Minibinder design against a Macrococcus DUF2493 protein

Target, a DUF2493 domain-containing protein from Macrococcus (possibly one domain of it): MALTLSDVSLIEKALDQLVKLMSLKHPCIEDIVIGCQRKPEDYAVALSIKEAWEQRGGFNSEGGTVLDIVCWNEQSSSFNKYCSRIARHHPDAFVVVGMTAGFKEINRRLHKCSELTAEQTYVLGNRDGSLDSLFFHQLTGVSWTGEAWRMSQLQTIT

Starting binder, 85 residues: SREKIRKIFEDMLEDIKKVAKGNPELEKLVEELRPKLEEALKEGKSAKEIMRILFDYAEAKAKKADPEAWEKIAAAFHAAKERLQ

Backbone model:
């Protein structure tokens, strides 16, 4: 899939901000896994994240490593296999293209089957407030326009 | 070299100490980070491993308690990272 000139420009700024956000959040992120729903346009974004991370990410900012790109079927009856594929890499961070329903299922399960936490998960895409929950507490990301965001710090029953 | 790694992290701790000046909890943080650096160096840990140990500890103690100071502390960690290249 090819991006339009407008899409490339917007994605490039967001990619720069994503790399900066990850590096600011934790200086030791090197090896990452990228995830997206199984759609050509989302996969093209995942490849753009891979290129940006390999060029400008990692511990020394001379390039990080993308261990895998995991593409899931949004209609899958079980997301355990995708979580296992992510977790077995032992990545420093998990980076996701968009806040989709499949991501929600993976996020819930991933923290139970791996050392990854919500604070080690990063989203490229707009914040979706309709998904605010304890499972997304402290989830951070960068919007398509390059604005950093964080899921609501809901004061649940305090 | 190990001596270069030590100096970079010691300089980083001095930068954090300047940020912490006048704040007893942050001054305590610096006092706690120094022995962690020494232990990690003695154990032969890599620069990346040392950075992770110290950064995780500092974040847990300072980020929520004093976010403004934390931004300056985090900047010191990132400056050290750039020197480790």
């Amino acid at each position: 899939m090819a991006l339009t000139l407008s899409d490339v420009s917007l994605i490039e700024k967001a990619l720069d901000q994503l790399v900066k956000l990850m590096s600011l959040k934790h200086p030791c992120i090197e090896d990452i896994v990228i995830g997206c729903q199984r759609k050509p346009e989302d996969y093209a974004v995942a490849l753009s994240i891979k290129e940006a991370w390999e060029q400008r990410g990692g511990f020394n900012s001379e390039g990080g490593t993308v261990l895998d790109i995991v593409c899931w079927n949004e209609q899958s009856s079980s997301f355990n296999k995708y979580c296992s594929r992510i977790a077995r890499h032992h990545p420093d961070a998990f980076v996701v293209v968009g806040m989709t329903a499949g991501f929600k299922e993976i996020n819930r399960r991933l923290h139970k089957c791996s050392e990854l936490t919500a604070e080690q998960t990063y989203v490229l895409g707009n914040r979706d407030g309709s998904l605010d929950s304890l499972f997304f507490h402290q989830l951070t990301g960068v919007s398509w326009t390059g604005e950093a965001w964080r899921m609501s710090q809901l004061q649940t029953i305090t | 070299s190990r001596e270069k790694i030590r100096k970079i992290f010691e300089d980083m701790l001095e930068d954090i100490k300047k940020v912490a000046k006048g704040n007893p909890e942050l001054e305590k943080l610096v006092e706690e980070l120094r022995p962690k650096l020494e232990e990690a160096l003695k154990e032969g840990k890599s620069a990346k491993e040392i950075m992770r140990i110290l950064f995780d500890y500092a974040e847990a103690k300072a980020k929520k308690a004093d976010p403004e100071a934390w931004e300056k502390i985090a900047a010191a960690f990132h400056a050290a990272k750039e020197r480790l290249q």

The site centered on the target's His26, Pro27 and Cys28, in a loop following the helix that carried Ser23 and Leu24. It also took in Gly58, Phe59 and Asn60 on another loop, and Asp92. The starting binder faced it mainly with helices 3 and 4. All structures and outcomes here were computed, and none was measured at the bench. Each variant was made from, and compared with, the best design up to that point, called the parent sequence.

Variant 1. Methionine in place of the binder's Phe55 lowered predicted affinity. From helix 3, the phenylalanine had rested against the target's His26 and Pro27, whereas the variant could not be placed reliably on the target. A flat, rigid ring probably suited those cyclic side chains better than a flexible chain did.

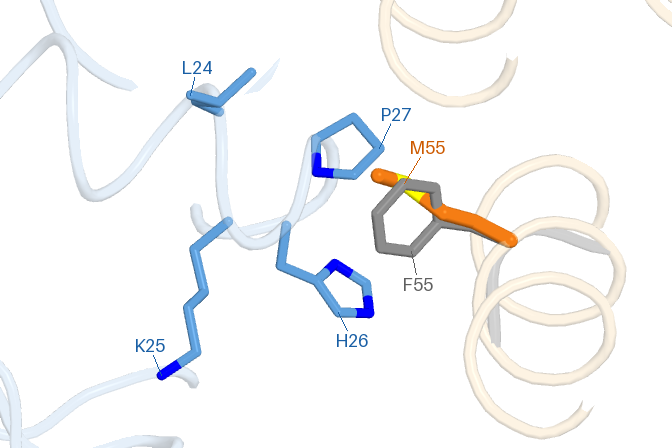
Methionine in place of Phe55, overlaid on the parent's pose near target Leu24 to Pro27, with the old side chain gray, the new one orange and target residues blue. Only one of the repeated predictions is pictured each time, with dashes for its possible hydrogen bonds; the description keeps to bonds found in a majority of the models.

Variant 2. With valine in place of Leu84, on binder helix 4, predicted affinity was higher. Both side chains lay against the target's Phe59, so the smaller one preserved the hydrophobic contact. The binder's Lys81 lost its hydrogen bond to the backbone of target Gly58, and the contacts did not explain the gain. This became the parent sequence.

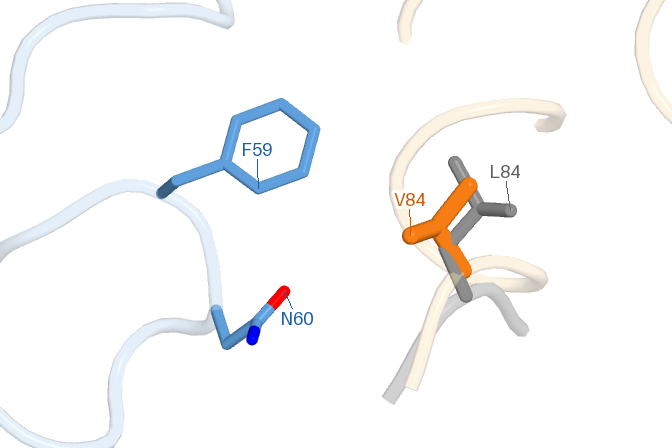
Valine in place of Leu84, beside target Phe59 and Asn60.

Variant 3. Glutamate in place of Asp56, on binder helix 3, gave lower predicted affinity. The aspartate had hydrogen-bonded to the target's His26, and the variant had no dependable binding geometry. As the charge was unchanged, the extra methylene may have carried the carboxylate past its partner.

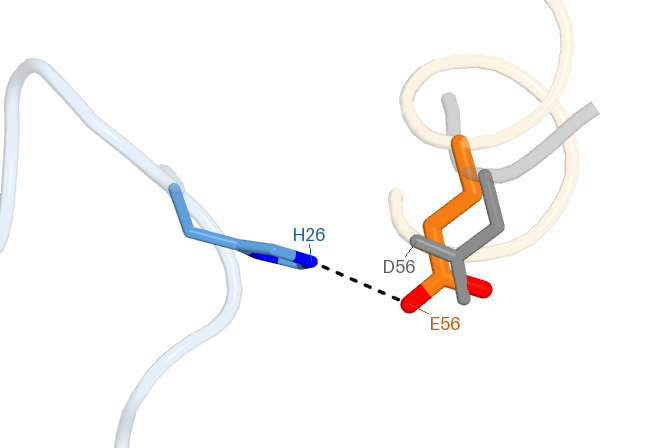
Glutamate in place of Asp56, near target His26.

Variant 4. Predicted affinity fell with tyrosine in place of the binder's Glu59. This helix 3 glutamate had made no lasting contact with the target, yet the variant's position became uncertain. The contacts offered no reason.

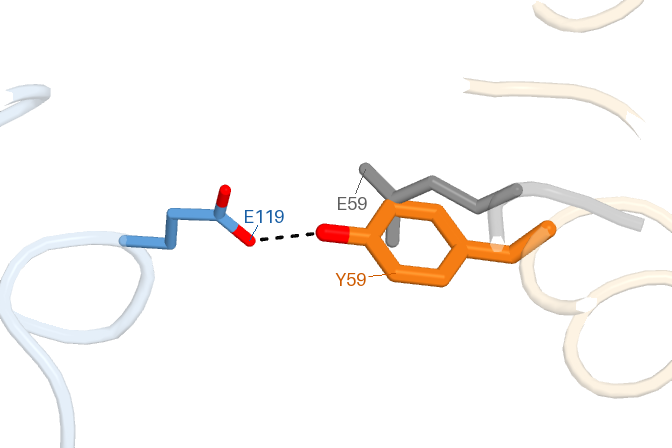
Tyrosine in place of Glu59, near target Glu119.

Variant 5. Tyrosine in place of Ala75 and asparagine in place of His78, both on binder helix 4, made predicted affinity much higher. Neither residue at position 75 touched the target consistently. His78 had leaned on the target's Leu24 and Pro27 and hydrogen-bonded to the backbone of Ser23 and Leu24, while Asn78 bonded to both the backbone and side chain of Ser23. Elsewhere, binder Lys81 gained a hydrogen bond to Ser23, binder Ala47 met target Phe59, and binder Lys63 approached the like-charged target Lys25. A small amide may have suited the exposed polar groups at the end of the target helix, but neither swap could be credited separately. Both were carried forward.

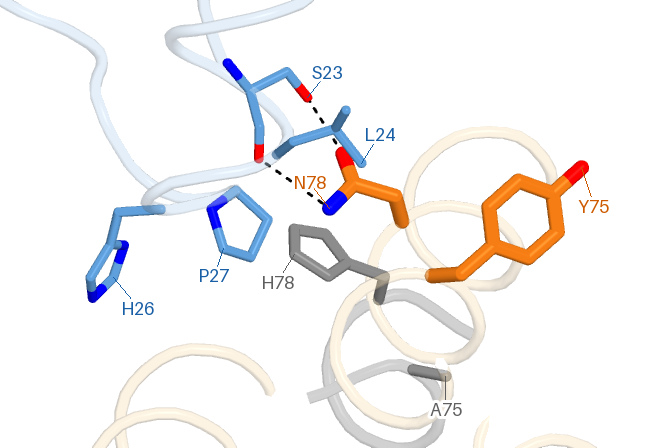
Asparagine in place of His78 and tyrosine in place of Ala75, with target Ser23, Leu24, His26 and Pro27.

Variant 6. Isoleucine in place of the binder's Phe55 sharply lowered predicted affinity. The ring had by now covered the target's Lys25 as well as His26 and Pro27, and without it no convincing complex emerged. As with methionine, hydrophobicity alone seemed a poor substitute for a broad aromatic face.

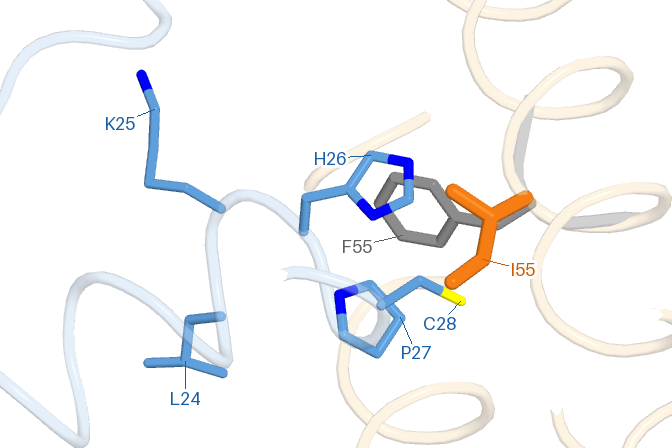
Isoleucine in place of Phe55, overlaid on the parent's pose near target Leu24 to Cys28.

Variant 7. Glutamine in place of the binder's Glu59 left predicted affinity much lower. In this parent sequence the glutamate sat near the target's Glu119, so removing its charge might have eased a repulsion. Instead the variant could not be positioned with confidence, which the contacts did not account for.

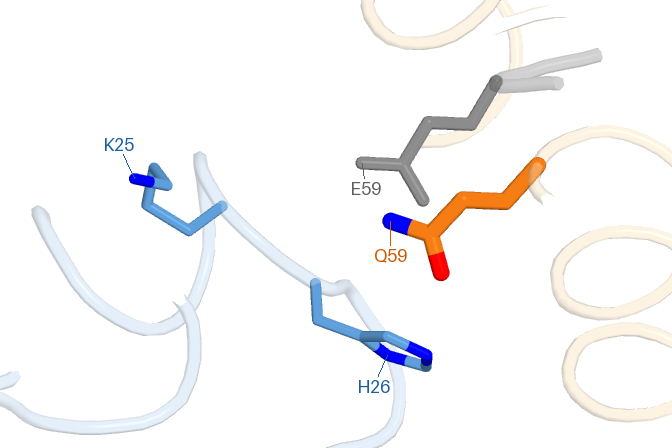
Glutamine in place of Glu59, near target Lys25 and His26.

Variant 8. Predicted affinity dropped steeply with glutamate in place of both Ala47 and Asn78 in the binder. Ala47, on helix 3, had touched the target's Phe59, and Asn78 had hydrogen-bonded to Ser23. The variant found no reliable fit. A charge beside the aromatic ring could have been costly, as could losing the amide's hydrogen-bond donor, but the effects were not separated.

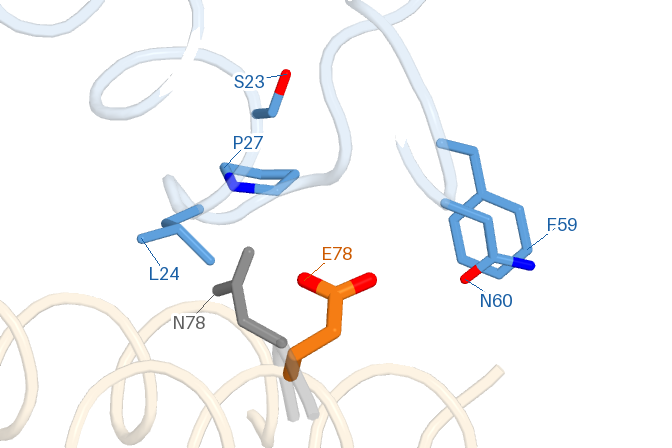
Glutamate in place of Asn78, with target Ser23, Leu24, Pro27, Phe59 and Asn60.

Variant 9. Glutamate in place of Asp56, together with arginine in place of Asn78, gave much lower predicted affinity. The original binder residues had hydrogen-bonded to the target's His26 and Ser23, respectively, and their longer replacements left the binding mode unresolved. Glu56 had already been unfavorable alone, so the arginine's share was unknown.

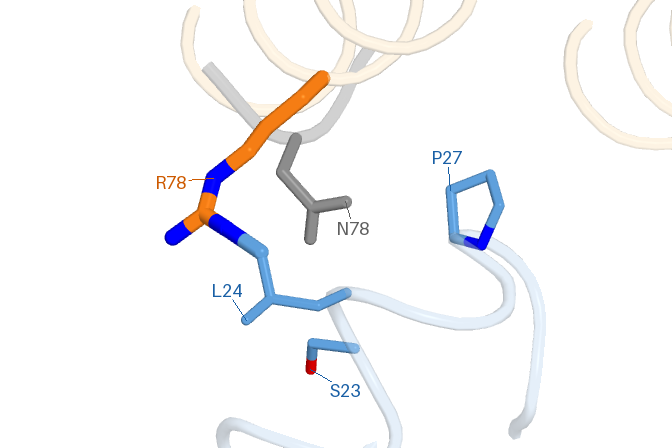
Arginine in place of Asn78, near target Ser23, Leu24 and Pro27.

Variant 10. With glutamate in place of Lys81, on binder helix 4, predicted affinity was far lower. The lysine had spanned the site, lying along the target's Pro27 and Phe59 and hydrogen-bonding to Ser23 and the backbone of Pro27 and Gly58. No trustworthy arrangement was found for the variant. A carboxylate cannot donate hydrogen bonds to backbone carbonyls, which probably explained the loss.

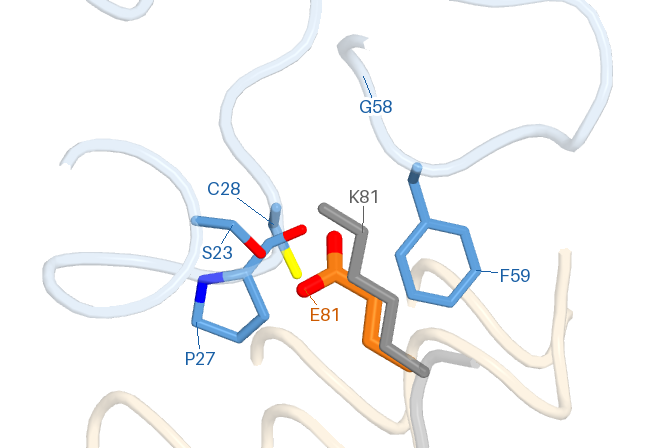
Glutamate in place of Lys81, overlaid on the parent's pose with target Ser23, Pro27, Cys28, Gly58 and Phe59.

Variant 11. Proline in place of Ala47 and glutamate in place of Asp56 greatly reduced predicted affinity. These binder residues had met the target's Phe59 and His26, respectively, and the variant's placement was doubtful. Proline may have distorted helix 3, but it was paired with a swap that was unfavorable by itself.

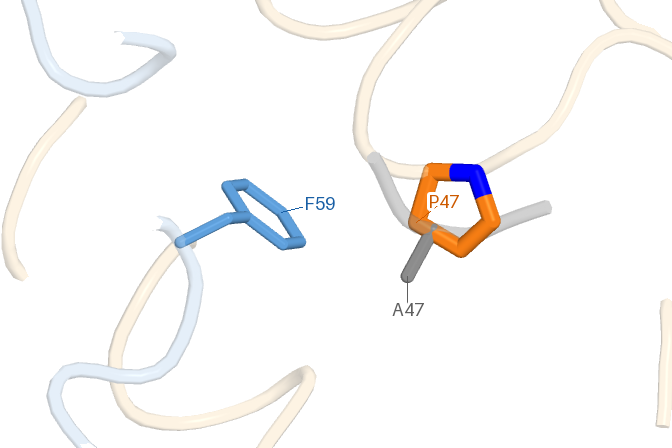
Proline in place of Ala47, beside target Phe59.

Variant 12. Leucine in place of Ala74, on binder helix 4, made predicted affinity much lower. The alanine had grazed the target's Leu24, and the leucine only brushed Leu24, Lys25 and Pro27. Binder Asn78 shifted its backbone hydrogen bond from target Ser23 to Leu24, while binder Ala47 and Lys48 lost their packing against target Phe59 and Cys28, respectively. The added bulk appeared to nudge the binder out of position for little return.

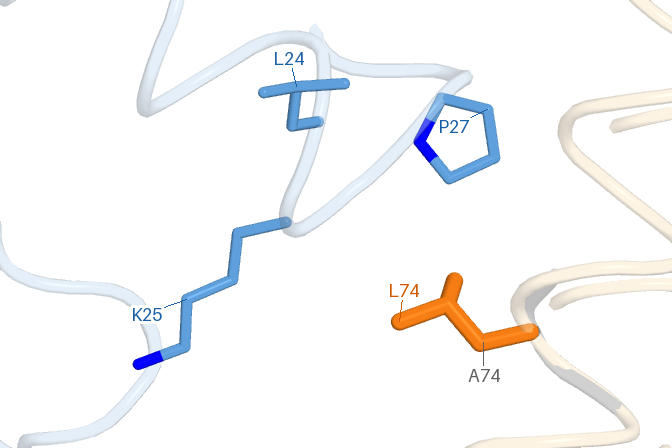
Leucine in place of Ala74, with the parent overlaid on the new pose near target Leu24, Lys25 and Pro27.

Variant 13. A large fall in predicted affinity followed from glycine in place of Lys48, on binder helix 3. The lysine had lain against the target's Cys28 and Phe59 and formed a salt bridge with Glu30. The variant had no well-defined place on the target. Glycine offered neither packing nor charge, and may also have loosened the helix.

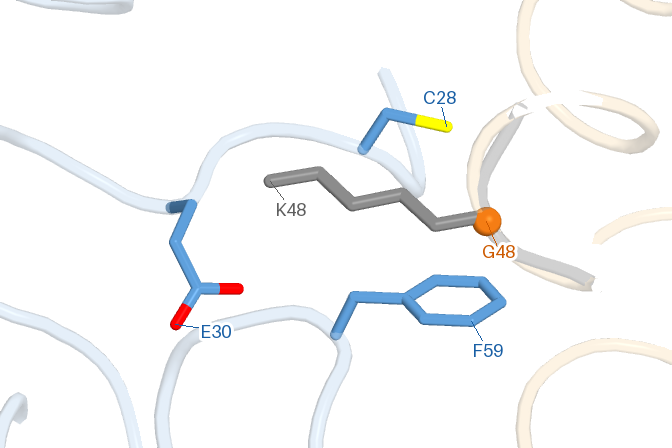
Glycine in place of Lys48, overlaid on the parent's pose with target Cys28, Glu30 and Phe59.

Variant 14. Arginine in place of the binder's Ala74 also gave much lower predicted affinity. Unlike the alanine, it pressed against the target's Leu24 and hydrogen-bonded to its backbone. However, binder Lys48 left target Cys28, binder Asn78 lost its bond to the Ser23 backbone, and binder Lys63 moved away from target Lys25. The Lys48 and Asn78 losses matched those seen with leucine, suggesting that a large residue here disturbed the wider fit.

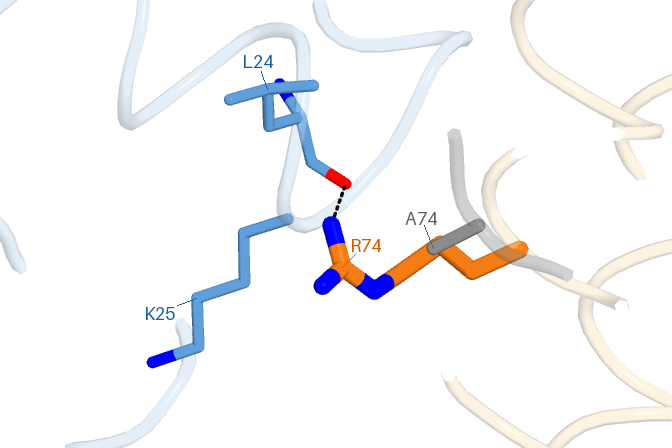
Arginine in place of Ala74, beside target Leu24 and Lys25.

Variant 15. Predicted affinity was much lower with lysine in place of Arg52, on binder helix 3. The arginine had rested on the target's Cys28, and the lysine variant yielded no credible complex. Positive charge was retained, so the flat guanidinium group or its longer reach probably mattered.

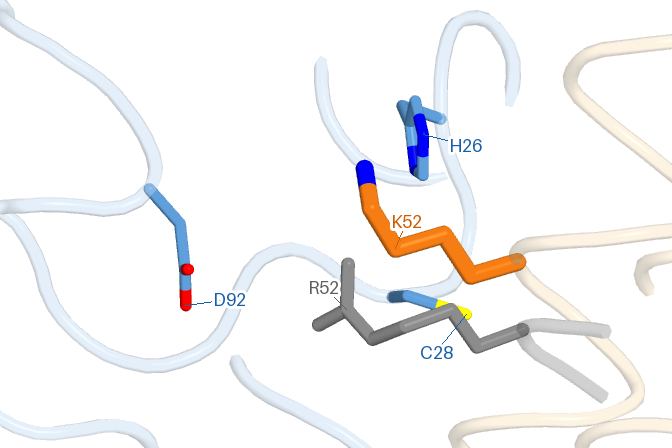
Lysine in place of Arg52, with target His26, Cys28 and Asp92.

Variant 16. Isoleucine in place of Val19, on binder helix 1, raised predicted affinity. Neither residue had any persistent contact with the target, but the binder's Tyr75 now settled against target Leu24. The extra methylene may have acted indirectly, by adjusting how the binder's helices packed. This became the parent sequence.

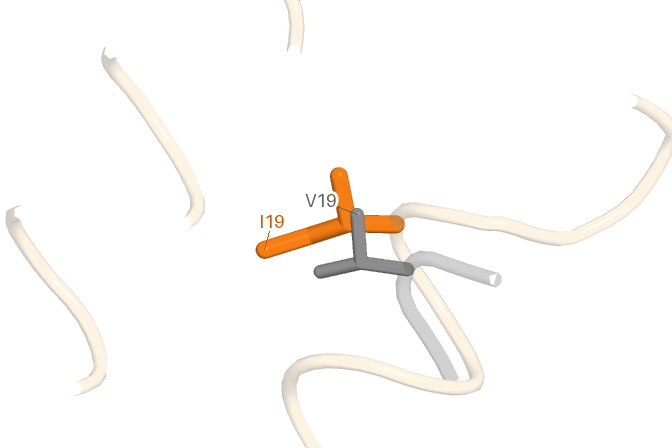
Isoleucine in place of Val19, with no target residue close enough to be drawn.

Variant 17. Glutamine in place of the binder's Glu59, tried on the new parent sequence, again lowered predicted affinity greatly. The glutamate had still been near the target's Glu119, and the neutral variant again lacked a reliable position. The contacts left this unexplained.

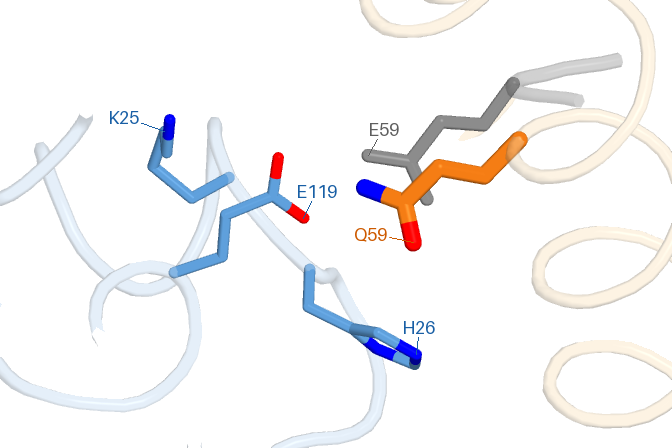
Glutamine in place of Glu59, with target Lys25, His26 and Glu119.

Variant 18. With methionine in place of Phe55 and isoleucine in place of Lys81 in the binder, predicted affinity was far lower. The swaps removed the ring over the target's Lys25, His26 and Pro27, and the amine that bonded to Ser23, Pro27 and Gly58. No clear binding mode remained. Both losses plausibly contributed, though only the methionine had been tried alone.

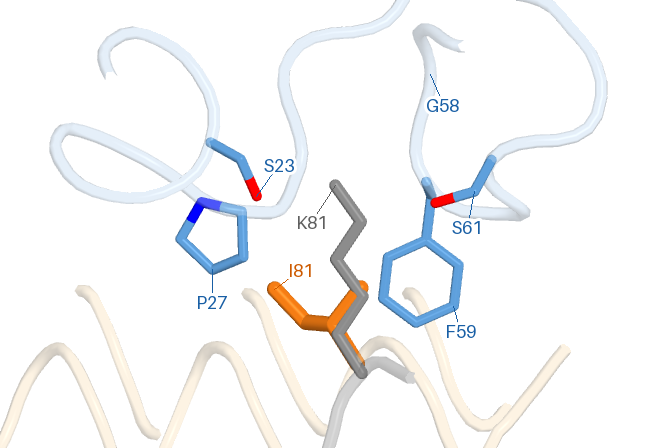
Isoleucine in place of Lys81, overlaid on the parent's pose with target Ser23, Pro27, Gly58, Phe59 and Ser61.

The best design overall was variant 16, carrying Ile19, Tyr75, Asn78 and Val84. Its predicted affinity was much higher than the starting binder's, and its interface was modelled with confidence.

Final binder: SREKIRKIFEDMLEDIKKIAKGNPELEKLVEELRPKLEEALKEGKSAKEIMRILFDYAEAKAKKADPEAWEKIAYAFNAAKERVQ

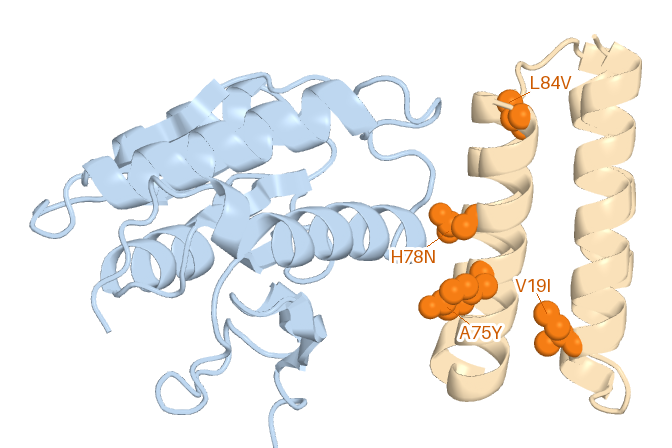
The whole final complex, with the target pale blue, the binder pale orange and the side chains that differed from the start as orange spheres.

Against this target, the predictions favored a binder that covered Pro27, Cys28 and Phe59 and hydrogen-bonded around them. On binder helix 3, that meant an aromatic ring at 55 over target Lys25 to Pro27, a short acid at 56 for His26, arginine at 52 against Cys28, and lysine at 48 for packing and a salt bridge to Glu30. Binder Met51, never varied, lay across Pro27, Cys28 and Phe59. On helix 4, they favored a long hydrogen-bond donor at 81 and a compact hydrophobic residue at 84 beside target Phe59. Asparagine at 78, bonding to target Ser23, was favored as a pair with tyrosine at 75, which reached target Leu24 once isoleucine occupied binder position 19.

The predictions disfavored bulk at binder position 74, nonaromatic residues at 55, charge reversal at 81, and even conservative swaps at 52 and 56. They also favored keeping binder Glu59 despite its nearness to target Glu119, which formed a salt bridge with binder Lys63 in the final model. Glutamate or proline at 47, long charged residues at 78 and isoleucine at 81 fared poorly only in combined swaps, so the case against each was weaker.